Our target is a glutaredoxin domain-containing protein from Pentapetalae, a large group of flowering plants, and the sequence may represent just one domain. The site spans a helix face, a neighbouring strand and nearby loops. The binder is a 124-residue nanobody, numbered sequentially rather than by an antibody scheme.

Target sequence: MQTPTPTKVHELVAENTVIVFGQRGCCMCYVMKLLLLGLGVNPAIFGLDDGDVEDVSNELLKISGESSVELPVVFVGGKLFGGLERLMAMHITGELVPILKEAKALWL

Starting nanobody: QVQLQESGGGLVQAGESLRLSCAASGGTFSIRIMGWFRQAPGKEREFVASILRSGRTTYAMDFVKGRFTISRDNSKNTLYLQMNSLKPEDTAVYYCAAALEYGREDRPEDYDYWGQGTQVTVSS

Co-folded model of the target and the binder:
């Protein structure tokens, strides 16, 4: 247990109501963060280096039960929500804020 | 924003104990990871221990884990490093660091804020 590894991913998903996983410096991660901040949610960010992408993606697949995952993605309430496209679509339809409140990511 | 200030360093004899403190102020609620690093003269800064916002800890090398304990006081925004059974090879400047994002905990370049360091000298 000398060096921290991406294997802590499961714990971070469980401990953070809203967490974004993406490559460090990714423009889409930044847009996701700004959208969530605009709604009053300050998401945790897990910034991956290129060498960690495969290992972290494999762990995210185990957590979500999905057959594939494309970064960046956001987890809400411990469950995979989706990427930037899904986040924006649900915001536009008015469905995102209720989901965030249900997960207790927003203060009333 | 975040400001870190170490204290508790000094000169001790081999086999003795020392507790380092790191007071954090400013936007501390944004901190996800806090850590201790050390740097001996002529060497690169090396990871000692880290603690996540949840309280989970990670230590460099098993030999450090048996002698050093990282902890924090929730009420005072203070990080500690309890160092027992000190050896001359533990002589270094010890730095407190904080990161705003999760990721690798053992790389100095992933930490956003740093204290000025506190000298620990262990004589034989």

The target's helix presents Lys8, Glu11, Leu12 and Glu15, which meet mainly the nanobody's CDR2. The strand from Ala44 to Gly47, along with the charged loop residues Arg24 and Asp49, meets mainly CDR3. Every structure and binding effect here is a computational prediction, with no experimental measurement behind it. Each step mutates the parent sequence, meaning the best design so far, and is compared with it.

We begin in CDR2 with L52Y and S54H, and predicted affinity decreases sharply. In the parent, Leu52 rests against the target's Lys8, and Ser54 hydrogen-bonds to its Glu15. The variant cannot be placed reliably on the target. Both new side chains are larger, so crowding is possible, but we cannot assign it to either.

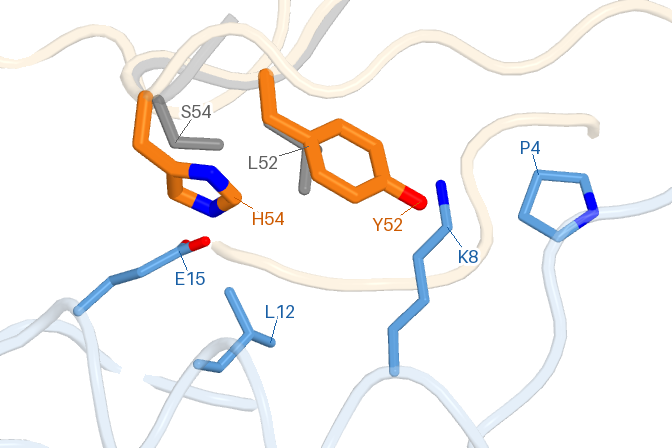
L52Y and S54H overlaid on the parent pose near target Lys8 and Glu15, with old side chains gray, new ones orange and target residues blue. Here and below, any dashes link polar atoms that lie close in one sampled model; the description keeps to bonds found in a majority of the models.

Next come R32Y and R107F, and the variant scores far below the parent. Arg32 in CDR1 lies against the target's Ala44, while Arg107 in CDR3 forms a salt bridge with its Asp49. Phenylalanine would remove a possible repulsion from target Arg24, but also that bridge. No convincing complex emerges.

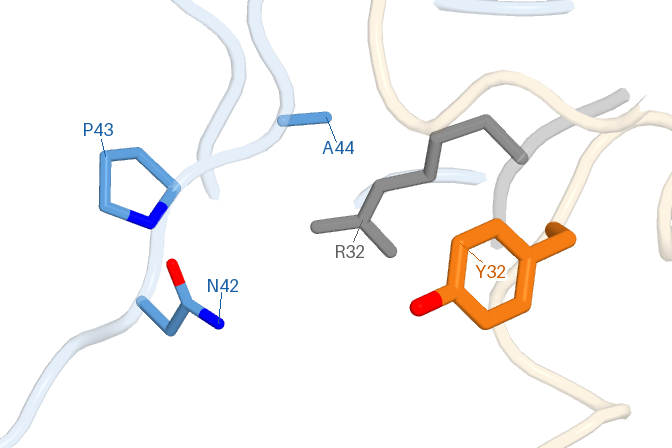
R32Y overlaid on the parent pose beside target Asn42, Pro43 and Ala44.

Pairing R32Y with S54K makes the nanobody much less likely to bind, by the model. Lysine could in principle replace the serine's hydrogen bond to target Glu15 with a salt bridge, but no dependable pose shows this. Tyr32 has now appeared in two poor variants, though never alone.

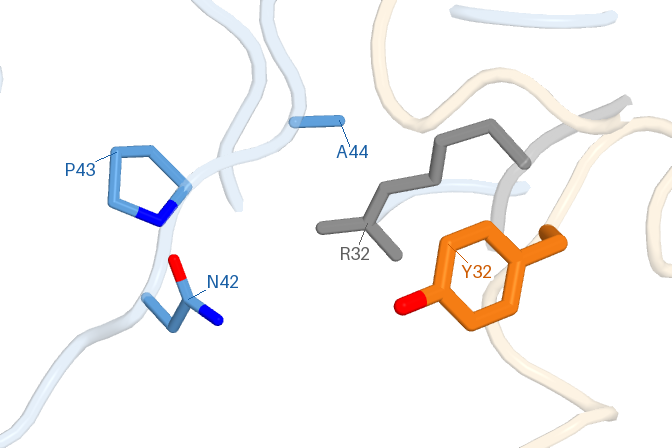
R32Y overlaid on the parent pose near target Asn42 to Ala44.

With E101G alone, predicted affinity decreases steeply. Glu101 in CDR3 pairs with the target's Arg24 and lies against its Ile45. Glycine can do neither, and the binding mode becomes uncertain. This suggests that the glutamate helps anchor the loop.

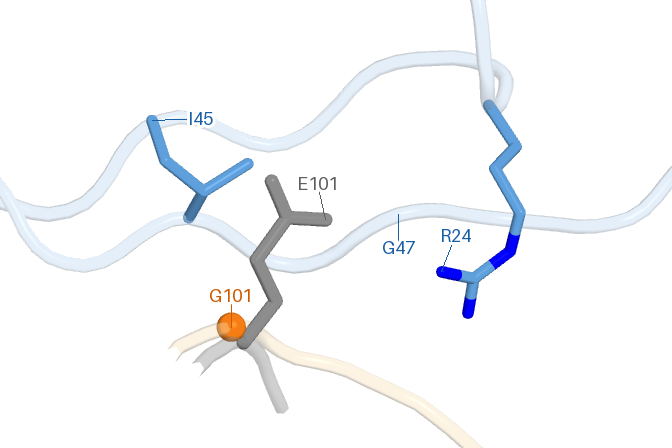
E101G overlaid on the parent pose with target Arg24, Ile45 and Gly47.

Another CDR3 mutation, R104V, scores below the parent. Arg104 only grazes the target's Thr3 and Asp52, yet with valine the model no longer settles on a pose. Such light contacts explain little, although a short, branched hydrophobe may suit this polar spot poorly.

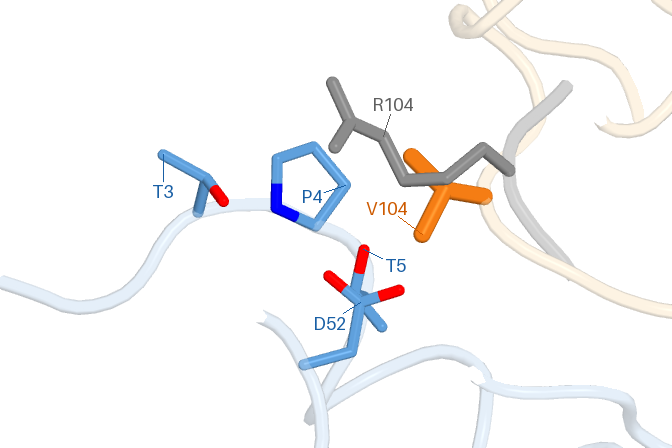
R104V near target Thr3, Pro4 and Asp52.

Now take Y59F with Y102K, which leaves the design far less likely to bind, by the model. Tyr59 merely brushes the target's N-terminus. Tyr102, however, packs against target Leu12, Ala44 and Phe46, while its backbone hydrogen-bonds to those of Ile45 and Gly47. The pose becomes unreliable, and putting a charge into that hydrophobic patch is the likelier cause.

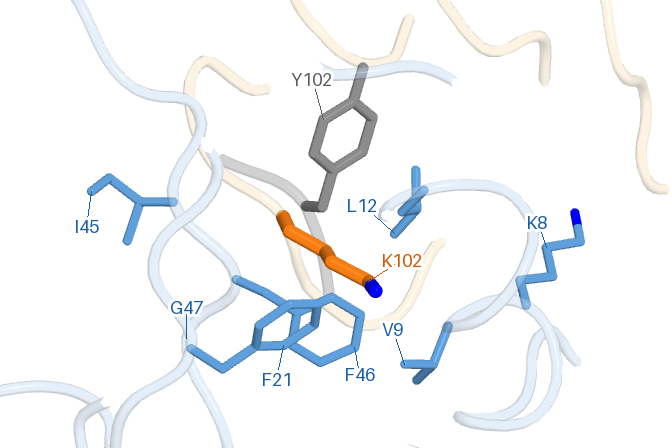
Y102K overlaid on the parent pose among target Leu12, Ile45, Phe46 and Gly47.

L52F together with R107S brings a large decrease in predicted affinity. Phenylalanine adds bulk where Leu52 meets the target's Lys8, and serine cannot reproduce the salt bridge from Arg107 to target Asp49. Either could matter, and there is no trustworthy structure to separate them.

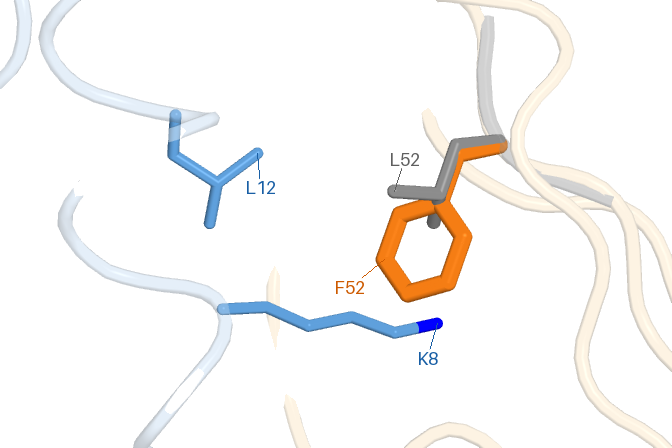
L52F overlaid on the parent pose next to target Lys8 and Leu12.

With R32Q and P108E, the modelled interface improves. Gln32 sits only lightly against the target's Pro43 to Ile45, and position 108 makes no lasting contact before or after. But the nanobody shifts: its Phe29 backbone now hydrogen-bonds to target Asn42, and its Arg53 to the backbone of Asn42 and Pro43. The benefit may therefore be indirect. Both mutations enter the parent sequence.

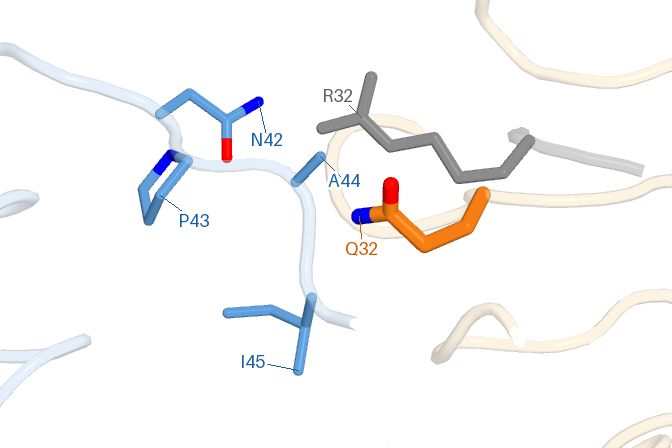
R32Q beside target Asn42, Pro43, Ala44 and Ile45.

On this background, R104Q leaves predicted affinity essentially unchanged. Glutamine keeps a faint contact with the target's Asp52 and gives up those near its N-terminus. Meanwhile the nanobody's Arg107 gains a salt bridge to Asp52, and its Arg53 settles against target Asn42. A long, neutral polar residue seems acceptable here, but with no gain we keep Arg104.

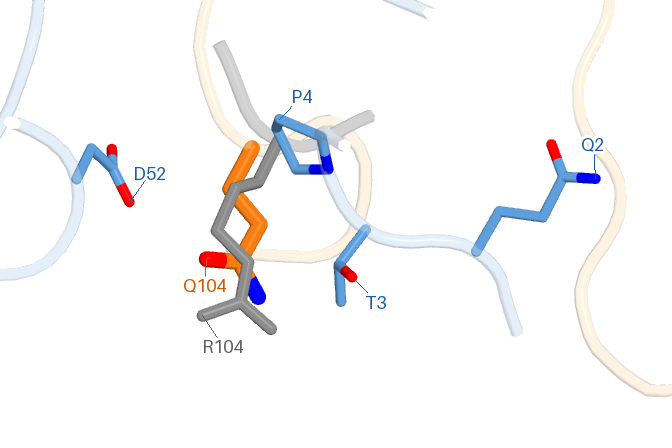
R104Q near target Gln2, Thr3, Pro4 and Asp52.

The combination of F29H and G103D scores far below the parent, with no well-defined pose. Phe29 binds target Asn42 through its backbone, which histidine could also do. Gly103 lies close to the target's Arg24, Phe46 and Gly47, where an aspartate may lack room, though this step does not isolate it.

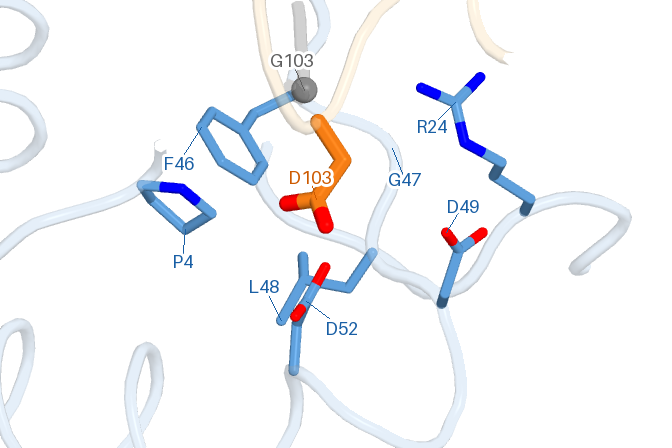
G103D overlaid on the parent pose near target Arg24, Phe46, Gly47 and Asp49.

When we introduce R56F and R107I, predicted affinity decreases greatly. Arg56 in CDR2 forms salt bridges with the target's Glu11 and Glu15, and Arg107 with its Asp49. Hydrophobic replacements leave those acids without their partners, which plausibly explains why the model cannot position the nanobody with confidence.

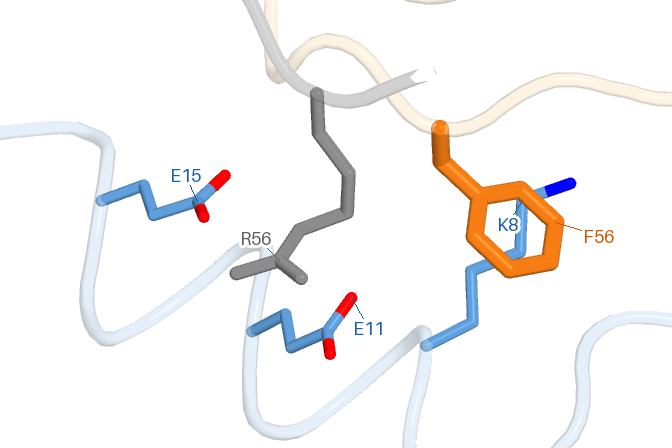
R56F by target Lys8, Glu11 and Glu15.

E101R with Y102N makes binding much less likely, by the model. The first mutation puts a positive charge where glutamate paired with target Arg24. The second replaces the ring against target Leu12 and Phe46 with a small polar group. Both look unfavorable, and no credible pose remains.

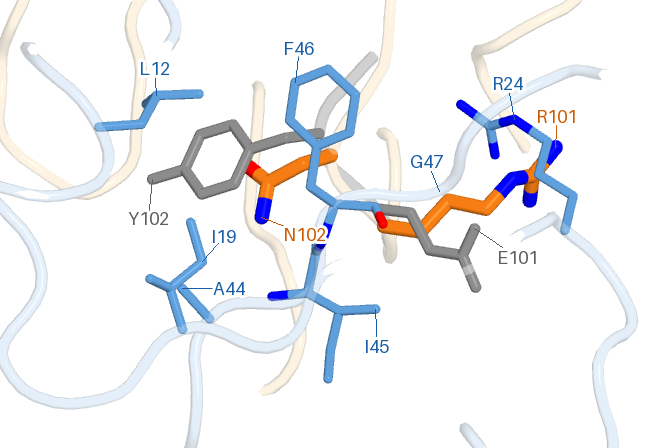
E101R and Y102N overlaid on the parent pose with target Leu12, Arg24, Ile45 and Phe46.

Back in CDR1, we make F29L and Q32V, and predicted affinity increases. Neither new residue stays in contact with the target. The hydrogen bonds to target Asn42 and Pro43 disappear, as does the packing of Ser54 on target Glu15. In CDR3, however, Arg104 now leans on target Asp52 and Asp110 on target Arg24. The nanobody may be seated better, although the contacts do not clearly explain the gain. This becomes the parent sequence.

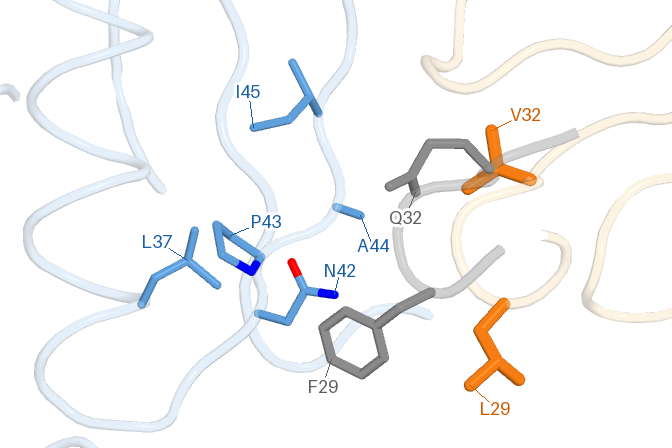
F29L and Q32V near target Leu37 and Asn42 to Ile45.

Under Y59P and G103A, the modelled interface deteriorates badly. Proline loses the tyrosine's marginal contact with target Gln2. Alanine has the same light contacts as glycine, but neighbouring Tyr102 loses its backbone hydrogen bond to target Arg24. The added methyl may disturb CDR3, or proline may distort the backbone beside CDR2.

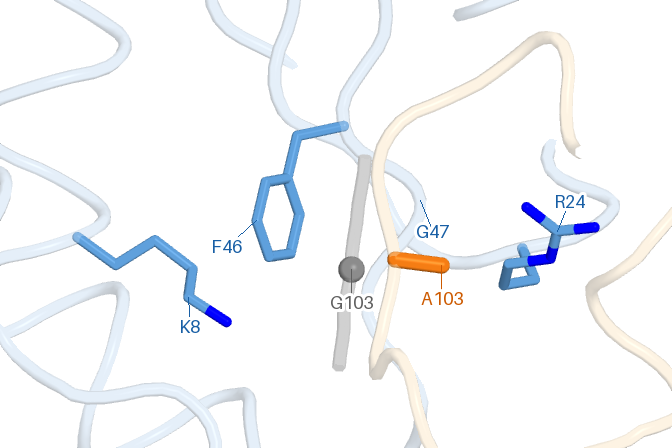
G103A near target Lys8, Arg24, Phe46 and Gly47.

We then try Y59F with Y102V, which scores far below the parent and yields no reliable complex. Valine is hydrophobic, but probably too short to cover the target's Leu12, Ala44 and Phe46 as tyrosine does. Position 59 changes too, though it loses only a hydroxyl at the edge of the site.

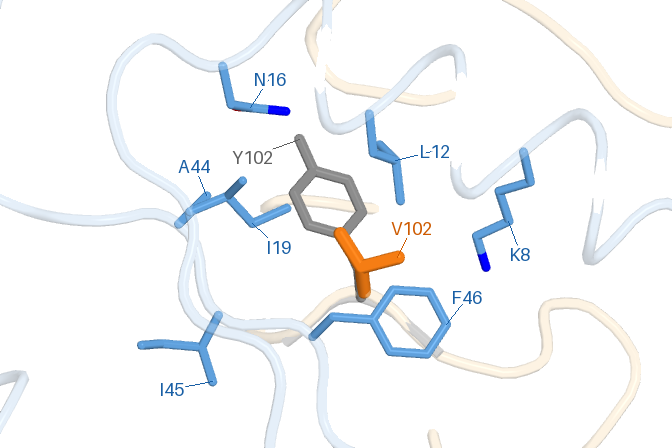
Y102V overlaid on the parent pose among target Leu12, Ile19, Ala44 and Phe46.

With S54H on its own, predicted affinity increases strongly. Ser54 by now hardly reaches the target's Glu15. Histidine extends further, packing against Glu11 and Glu15 and hydrogen-bonding to Glu11, while the nanobody's Arg53 gains a hydrogen bond to target Asn16. A polar ring seems well suited to this acidic face. Its poor showing in the first step may therefore reflect L52Y or the different background. His54 joins the parent sequence.

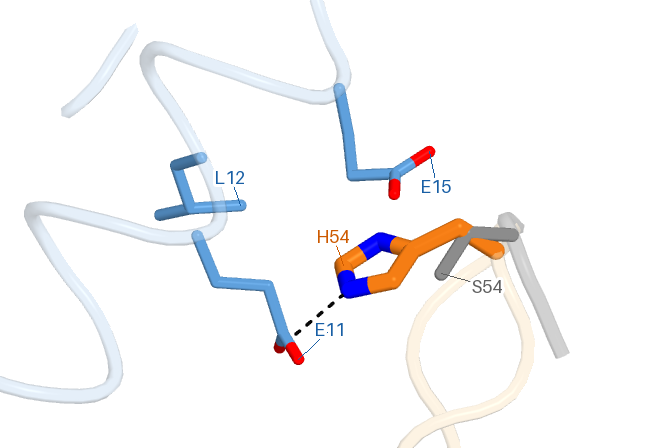
S54H against target Glu11, Leu12 and Glu15.

After E101W and E105Y, the modelled interface deteriorates severely. Trp101 packs against the target's Arg24, Ile45 and Gly47, and Tyr105 against its Pro6, but the glutamates' salt bridges to target Arg24 and Lys8 are gone. The nanobody also moves, so His54 loses its hydrogen bond to target Glu11 and Arg56 its salt bridge there. Aromatic packing apparently cannot replace the charge pairs.

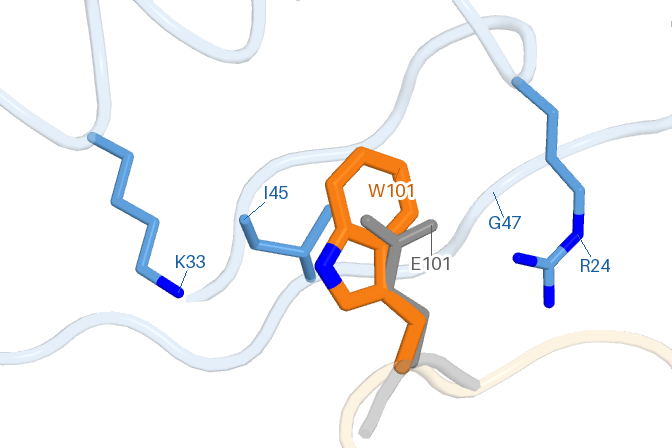
E101W beside target Arg24, Ile45 and Gly47.

L100T combined with R104I scores far below the parent, and its placement is uncertain. Leu100 has no persistent target contact, though it may support the CDR3 loop. Arg104 rests on the target's Asp52, and isoleucine, like valine earlier, offers that acid a branched hydrophobe. Either mutation could be responsible.

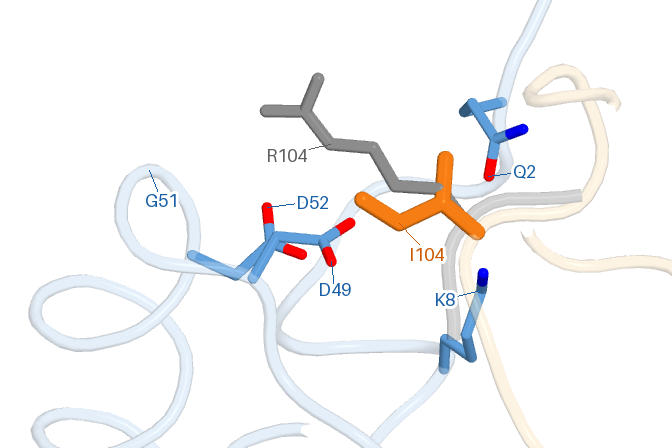
R104I overlaid on the parent pose near target Asp49, Gly51 and Asp52.

The best design overall carries F29L, R32V, S54H and P108E. It scores far above the starting nanobody, and its interface is predicted with confidence.

Final nanobody: QVQLQESGGGLVQAGESLRLSCAASGGTLSIVIMGWFRQAPGKEREFVASILRHGRTTYAMDFVKGRFTISRDNSKNTLYLQMNSLKPEDTAVYYCAAALEYGREDREEDYDYWGQGTQVTVSS

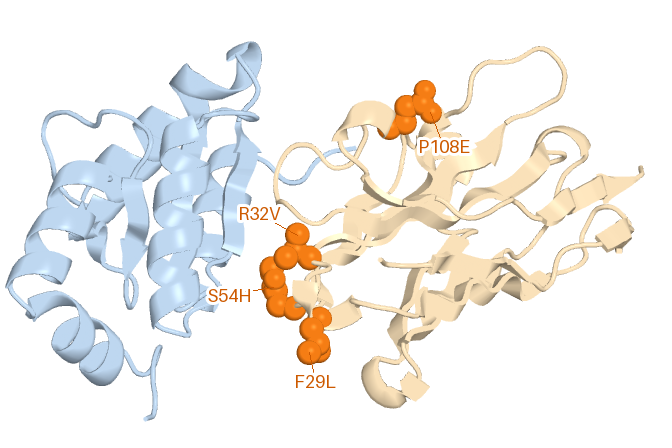
The final complex, with the target pale blue, the nanobody pale orange and side chains that differ from the start as orange spheres.

So what does this target want? The predictions favor a CDR3 laid along its strand, with the large aromatic Tyr102 covering target Leu12, Ala44 and Phe46 and pairing with the backbone of Ile45 and Gly47. Around that core they favor complementary charges: the nanobody's Glu101 and Asp110 for target Arg24, Glu105 for Lys8, and Arg107 for Asp49. Position 103 appears best left as glycine, and position 104 as a long polar residue facing target Asp52.

On the helix, the predictions favor His54 and Arg56 against the target's acidic face, with Arg53 reaching target Asn16. CDR1 seems to need no steady contact, and accepts leucine at 29 and valine at 32. The model argues against trading salt bridges for hydrophobic side chains, shrinking or charging position 102, and putting aromatics at 52 or tyrosine at 32. Most of these cautions come from paired mutations; the clearest single-residue lessons for predicted affinity are to keep Glu101, avoid valine at 104 and place histidine at 54.